The target is a HIT family protein from the Bacteroidota/Chlorobiota group.

Target sequence: MTKCLSCLSNTGERRISPGEQIYNGSYWVVEHAYPTGLLGWLVIVLKRHTEALHDLTKEEWSEFAEINYSIMKCIKKVLKPKKEYLCCFSEGKGFKHIHFHIIPKTRAFDEIYSSSRSFMYLKVSERNSISKEKIVQLCSKLKLEIKK

Starting minibinder: GRDREGRRAARRAYDALDDLAFAGRVTRRDLRRLERLMRRASRLGRMDADELLRVLREASRSDDRAVKRQAKLAIIDFMLNHVDDDDPRFRFRY

A model of the two together, with the target as the first chain:
Amino acid sequence: MTKCLSCLSNTGERRISPGEQIYNGSYWVVEHAYPTGLLGWLVIVLKRHTEALHDLTKEEWSEFAEINYSIMKCIKKVLKPKKEYLCCFSEGKGFKHIHFHIIPKTRAFDEIYSSSRSFMYLKVSERNSISKEKIVQLCSKLKLEIKK
Amino acid sequence: GRDREGRRAARRAYDALDDLAFAGRVTRRDLRRLERLMRRASRLGRMDADELLRVLREASRSDDRAVKRQAKLAIIDFMLNHVDDDDPRFRFRY
């Protein structure tokens, strides 16, 4: 039986992201993925453990909608992407816990990774990842921005 | 032994794949090195890479930008389709 890595990260027992939580609300957290080859790859992670979208409550969906409105404005201002992908699969080993990806197509986004190839950015090894320092800086900036 | 040698060969091939997938520039030397590593892993039964190996051999002999781009796409597609989500080195989606 595989431990839920999202739960361990949410409780602080084994944090995945090197940066601080950009948003910590009633039902969701927003953080930066790690390792990743794309600066600005965010995840919106449900606080309670469930593994299917049809299990989300109306309140969870309501807060999710509000978060997306706020975070997309922040992303536009801070990262200036041409487009964002928003997706949810939640089938990785240890990551079946519901989470969404926000993938910003910034100037650093290589078009060879467009569409489904974008998940190659999450298959990067730590040595080829965006540095922890850059992720920490971005998370702090987005955390301040989303509170405005 | 041979089993340990096969696992080591596979690890080296996957490290090289990772490095080249995210490299800004891919040289003929890089592609030739990757070809050798993948061929060894394939011969030891640790990698099913016949299609990619053909692409790498052709690309390692060319200076054409389009050929190198096709090789990079083939590397990316190989990793997306042939890298096991259960592999500890690649099990790091959030």

All structures and binding effects here are computed rather than measured, and may be mistaken.

Problem: Tyr94, the binder's last residue, rests on the target's Ile16, Val43 and Val45. Is the interaction likely to be reinforced by glutamate in place of Tyr94?

Solution: No, likely undermined. The mutant has no reliably modelled position on the target, so its contacts are unknown. A charged side chain probably suits this hydrophobic patch poorly. The starting design remains the baseline.

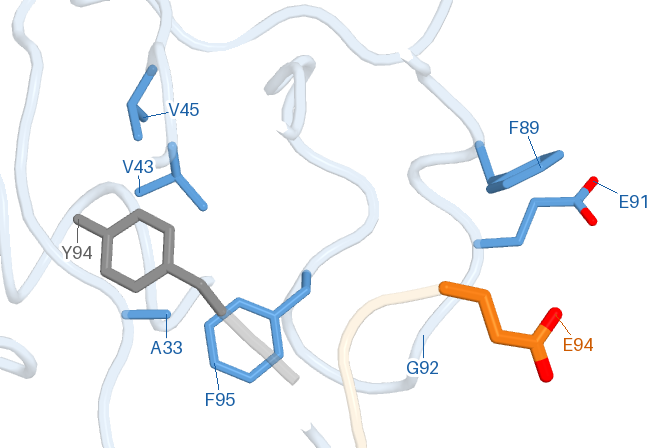
Glutamate in place of Tyr94, overlaid on the earlier pose near the target's Val43, Val45 and Phe95, with the old side chain gray, the new one orange and target residues blue. Dashes in these pictures mark polar contacts in a single prediction; the text follows the consensus of the predictions, so the two can differ.

Problem: Gly24, in a binder loop, has no lasting contact with the target. Is binding preserved with proline in place of Gly24?

Solution: Yes, essentially preserved in the prediction. Proline also stays clear of the target, although the binder's Arg69 now meets the target's Ile112. The loop seems to tolerate stiffening, but the edit is not kept.

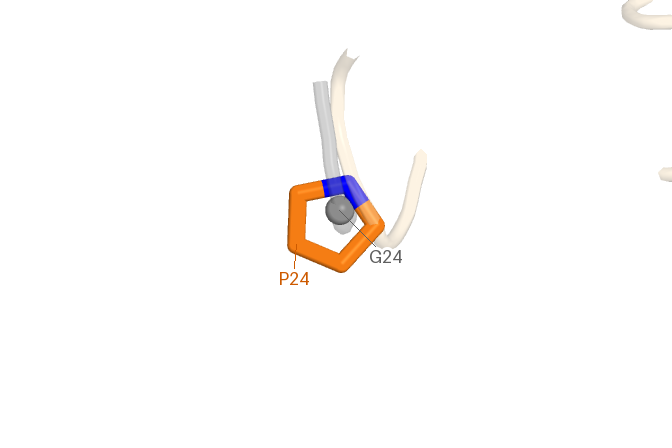
Proline in place of Gly24, with no target residue near enough to draw.

Problem: Asp18, on the binder's first helix, hydrogen-bonds to the target's Ser125 and Asn128. With glutamate in place of Asp18, is binding tightened or loosened?

Solution: Tightened, by the look of the model. Glu18 keeps those bonds, packs against the target's Val124 and forms a salt bridge with its Arg127, as the binder's Asp15 now does too. The extra methylene probably brings the charge within reach. This mutant becomes the baseline.

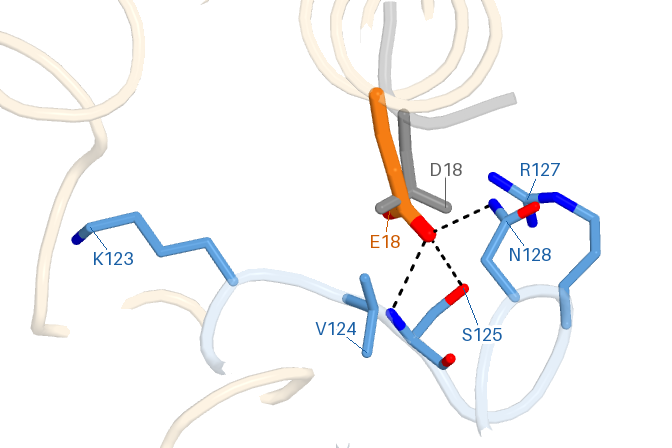
Glutamate in place of Asp18, beside the target's Val124, Ser125, Arg127 and Asn128.

Problem: Phe92, in the binder's tail, lies against the target's Leu5 and Arg14. Will the target be bound less tightly with leucine in place of Phe92?

Solution: Yes, less tightly, the model suggests. Leu92 finds no stable contact, and the neighboring Arg93 leaves the target's Lys123. In this arrangement of the tail, leucine may be unable to replace the ring's packing. The baseline stands.

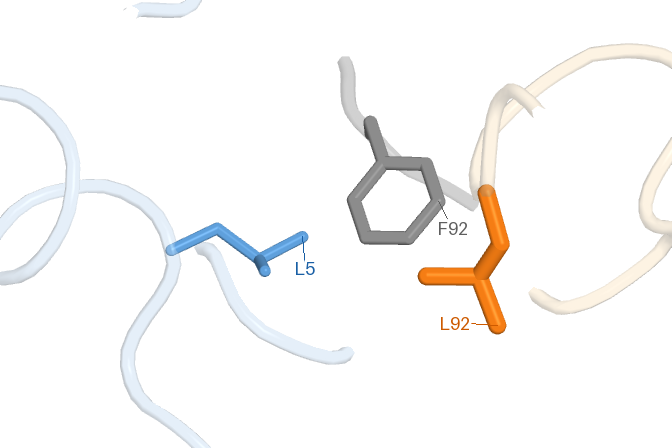
Leucine in place of Phe92 near the target's Leu5, with the old binder overlaid on the new pose.

Problem: Ile76, on the binder's fourth helix, nestles among the target's Ile112, Tyr113, Arg117 and Met120. How does phenylalanine in place of Ile76 compare with the baseline?

Solution: It probably underperforms by a wide margin and is discarded. The ring retains the other partners but loses Ile112, and a new salt bridge from the binder's Lys72 to the target's Asp110 does not compensate. The site seems too snug for a bulky ring.

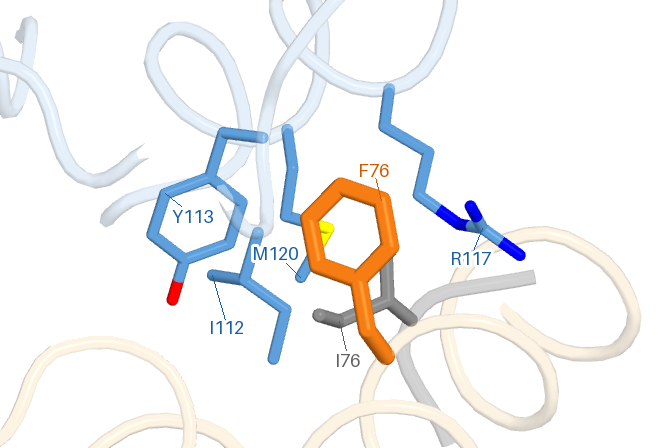
Phenylalanine in place of Ile76, among the target's Ile112, Tyr113, Arg117 and Met120.

Problem: Leu73, on the same helix, touches the target's Ile112 and Arg117. Is the interaction likely to be reinforced by arginine in place of Leu73?

Solution: No, likely left as is, and the baseline stays. Arg73 touches both residues, though it brings positive charge near Arg117. Its aliphatic stem presumably stands in for leucine.

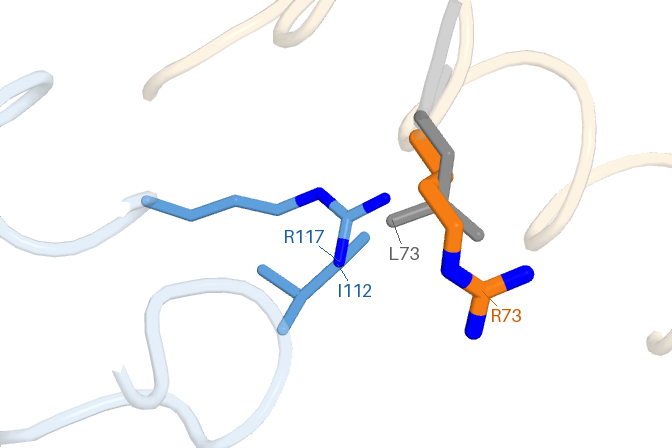
Arginine in place of Leu73, next to the target's Ile112 and Arg117.

Problem: Phe90, in the binder's tail, leans on the target's Lys123 and Val124. Is binding preserved with glutamine in place of Phe90?

Solution: Yes, it is predicted to be essentially preserved. Gln90 drifts off the target, and the binder's Asp86 loses its salt bridge to the target's Lys93. Meanwhile the binder's Met79 gains a backbone hydrogen bond to the target's Lys123. The ring appears dispensable, but the edit is not adopted.

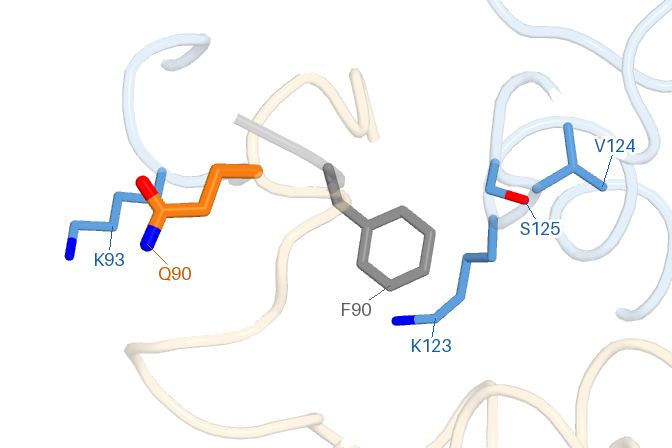
Glutamine in place of Phe90, near the target's Lys93, Lys123 and Val124.

Problem: In the baseline, the binder's Tyr94 hydrogen-bonds to the target's Ser6 and packs against its Ile16, Val43, Val45, Phe95 and His99. With leucine in place of Tyr94, is binding tightened or loosened?

Solution: Tightened, according to the prediction. Leu94 settles against the target's Phe89 and Phe119, and its backbone hydrogen-bonds to the target's Ser90 and His99. The binder's Met79 and His82 also gain backbone hydrogen bonds to the target's Lys123. Unlike glutamate, a compact hydrophobic residue seems to give the tail a better seat. This is the new baseline.

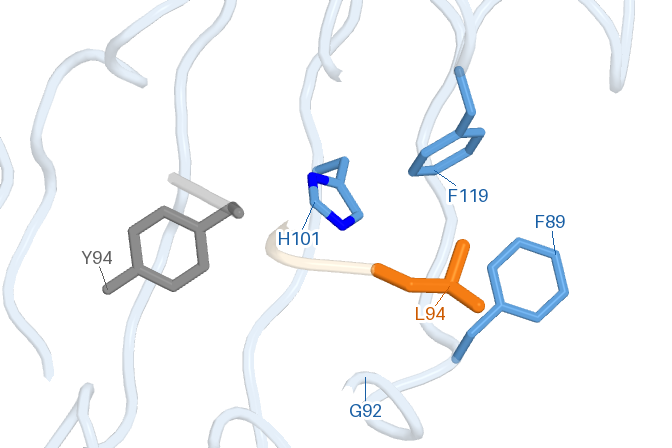
Leucine in place of Tyr94 near the target's Phe89, His101 and Phe119, with the old binder overlaid on the new pose.

Problem: Asp15, on the binder's first helix, packs against the target's Arg127 and forms a salt bridge with it. Will the target be bound less tightly with glutamate in place of Asp15?

Solution: Yes, a looser hold is expected, so Asp15 stays. Glu15 keeps the bridge but not the packing, and the binder's Glu18 loses its own bridge to Arg127. The longer acid may disturb the way these residues share the arginine.

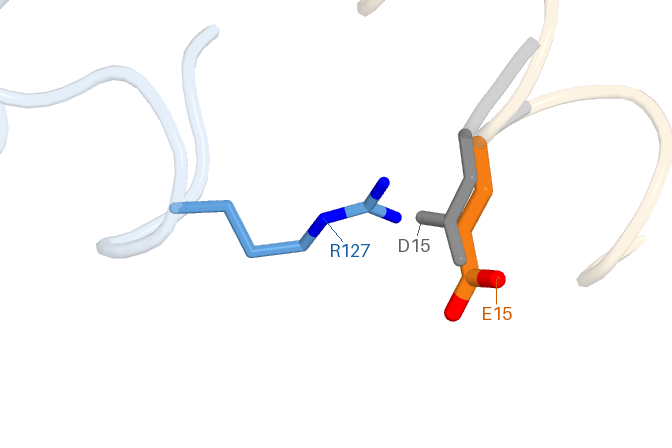
Glutamate in place of Asp15, beside the target's Arg127.

Problem: Asp77, on the binder's fourth helix, forms a salt bridge with the target's Arg117. How does glutamine in place of Asp77 compare with the baseline?

Solution: It probably underperforms and is set aside. Gln77 makes no lasting contact, and the backbone bonds from the binder's Met79 and His82 to the target's Lys123 disappear. The charge pair likely helps hold this helix in position.

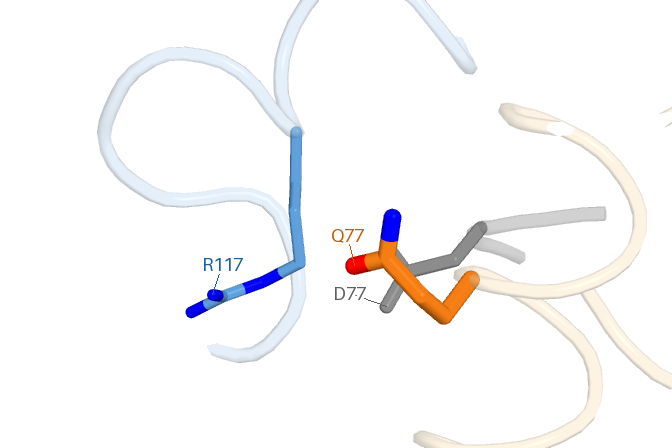
Glutamine in place of Asp77, near the target's Arg117.

Problem: The binder's Glu18 touches the target's Val124, hydrogen-bonds to its Ser125 and Asn128, and pairs with its Arg127. Is the interaction likely to be reinforced by glutamine in place of Glu18?

Solution: No, likely undermined, and severely. Gln18 keeps the hydrogen bonds but loses the salt bridge and the packing on Ser125. Since the side chains are nearly the same shape, the missing charge is the probable cause. Glu18 stays.

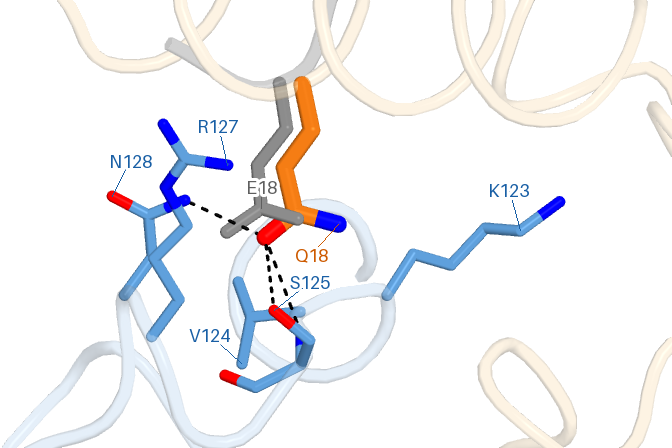
Glutamine in place of Glu18, beside the target's Val124, Ser125, Arg127 and Asn128.

Problem: Starting from the same contacts with the target's Val124, Ser125, Arg127 and Asn128, is binding preserved with asparagine in place of Glu18?

Solution: No, predicted binding is reduced, and the edit is dropped. Asn18 adds a hydrogen bond to the backbone of the target's Lys123, but neither it nor the binder's Asp15 bridges to Arg127. Taken together, the variants suggest that position 18 needs both charge and reach.

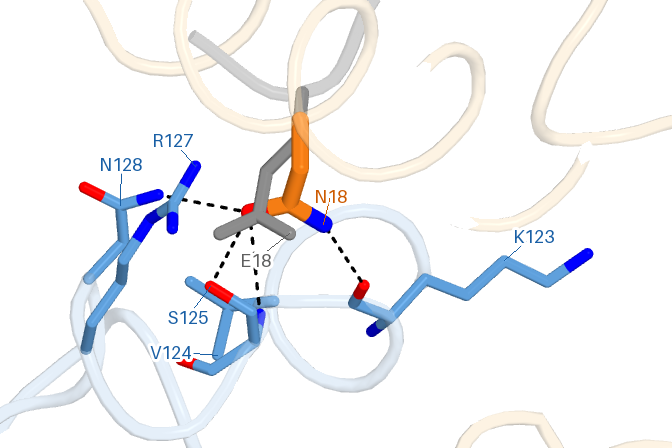
Asparagine in place of Glu18, near the target's Lys123, Ser125, Arg127 and Asn128.

Problem: Lys72, on the binder's fourth helix, lies along the target's Ile112. With glutamate in place of Lys72, is binding tightened or loosened?

Solution: Greatly loosened, by the look of the model, so Lys72 stays. Glu72 only grazes Ile112, and the binder's His82 loses its backbone bond to the target's Lys123. Glutamate offers less hydrocarbon to pack and might be repelled by the target's Asp110, though the contacts alone hardly explain so large a drop.

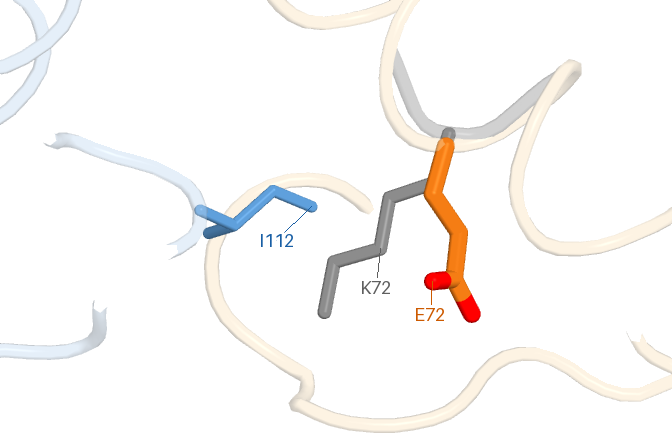
Glutamate in place of Lys72, near the target's Ile112.

Problem: Phe22, on the binder's first helix, sits among the target's Tyr113, Met120, Tyr121 and Val124. Will the target be bound less tightly with methionine in place of Phe22?

Solution: No, more tightly, the prediction says. Met22 keeps those partners and reaches the target's Asn128, while the binder's Ala21 closes onto Met120. A flexible side chain probably fits this hollow better than a rigid ring. Despite some lost packing in the tail, this mutant becomes the baseline.

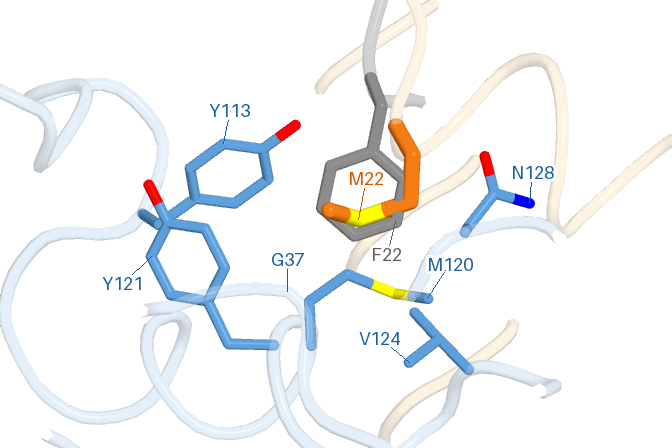
Methionine in place of Phe22, among the target's Tyr113, Met120, Tyr121, Val124 and Asn128.

Problem: Arg93, in the binder's tail, now packs against the target's Ile16, Val43, Phe95 and His99 and forms a salt bridge with its Glu31. How does glutamate in place of Arg93 compare with the baseline?

Solution: It probably falls far short and is rejected. No dependable bound structure emerges, so new contacts cannot be read. Reversing the charge would set one acid against another, plausibly dislodging the tail.

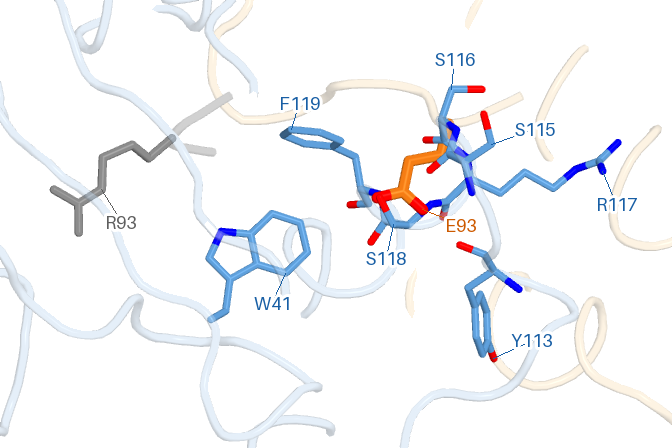
Glutamate in place of Arg93, overlaid on the earlier pose, with the target's Trp41, Tyr113, Arg117 and Phe119 drawn.

Problem: With Met22 present, the binder's Glu18 still engages the target's Val124, Ser125, Arg127 and Asn128. Is the interaction now likely to be reinforced by glutamine in place of Glu18?

Solution: No, likely undermined, though less severely than before. Packing and hydrogen bonds survive, but both position 18 and the binder's Asp15 lose their bridges to Arg127. Charge again seems to matter, and Glu18 is retained.

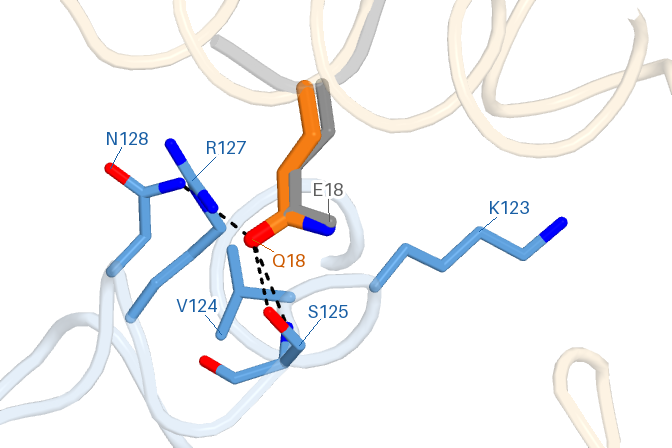
Glutamine in place of Glu18, shown with the target's Val124, Ser125, Arg127 and Asn128.

Problem: The binder's Phe92 now rests on the target's Lys123. Is binding preserved with asparagine in place of Phe92?

Solution: Yes, essentially preserved in the model, and the baseline is unchanged. Asn92 touches the target's Leu122 and hydrogen-bonds to its backbone, which may offset the lost ring. Leucine was tried with the tail seated differently, so this position's needs probably depend on context.

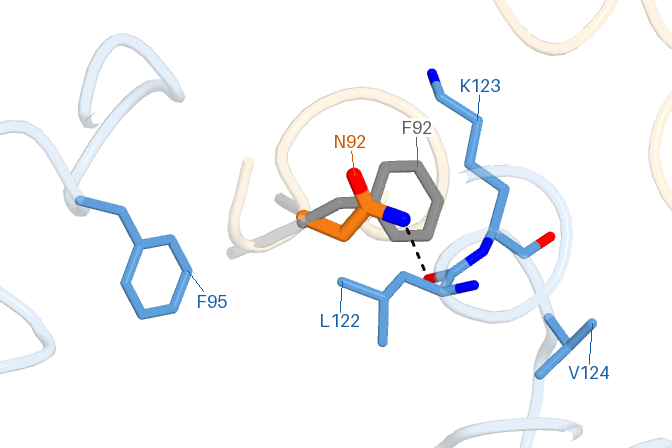
Asparagine in place of Phe92, near the target's Phe95, Leu122 and Lys123.

The best design overall carries glutamate in place of Asp18, methionine in place of Phe22 and leucine in place of Tyr94. It has a confidently modelled interface and is predicted to bind far better than the starting design.

Final sequence: GRDREGRRAARRAYDALEDLAMAGRVTRRDLRRLERLMRRASRLGRMDADELLRVLREASRSDDRAVKRQAKLAIIDFMLNHVDDDDPRFRFRL

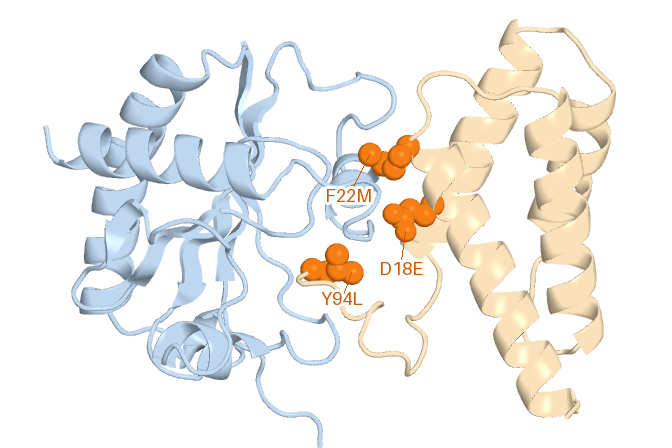
The whole final complex, with the target pale blue, the binder pale orange and the side chains that differ from the start as orange spheres.

What does this target want from a binder? On the first helix, the predictions favor acids facing the target's Arg127, with short Asp15 and longer Glu18 alongside Asp19, and flexible Met22 among the target's Tyr113, Met120, Tyr121 and Val124. On the fourth helix, they favor Lys72 and compact Ile76 against the target's Ile112, and Asp77 opposite its Arg117. In the tail, they favor Arg93 paired with the target's Glu31, followed by hydrophobic Leu94.

Binder positions 24, 73 and 90 appear tolerant of the edits tried, while 92 depends on context. The predictions argue against neutral amides at 18 or 77, a longer acid at 15, a bulky ring at 76, and glutamate at 72, 93 or 94.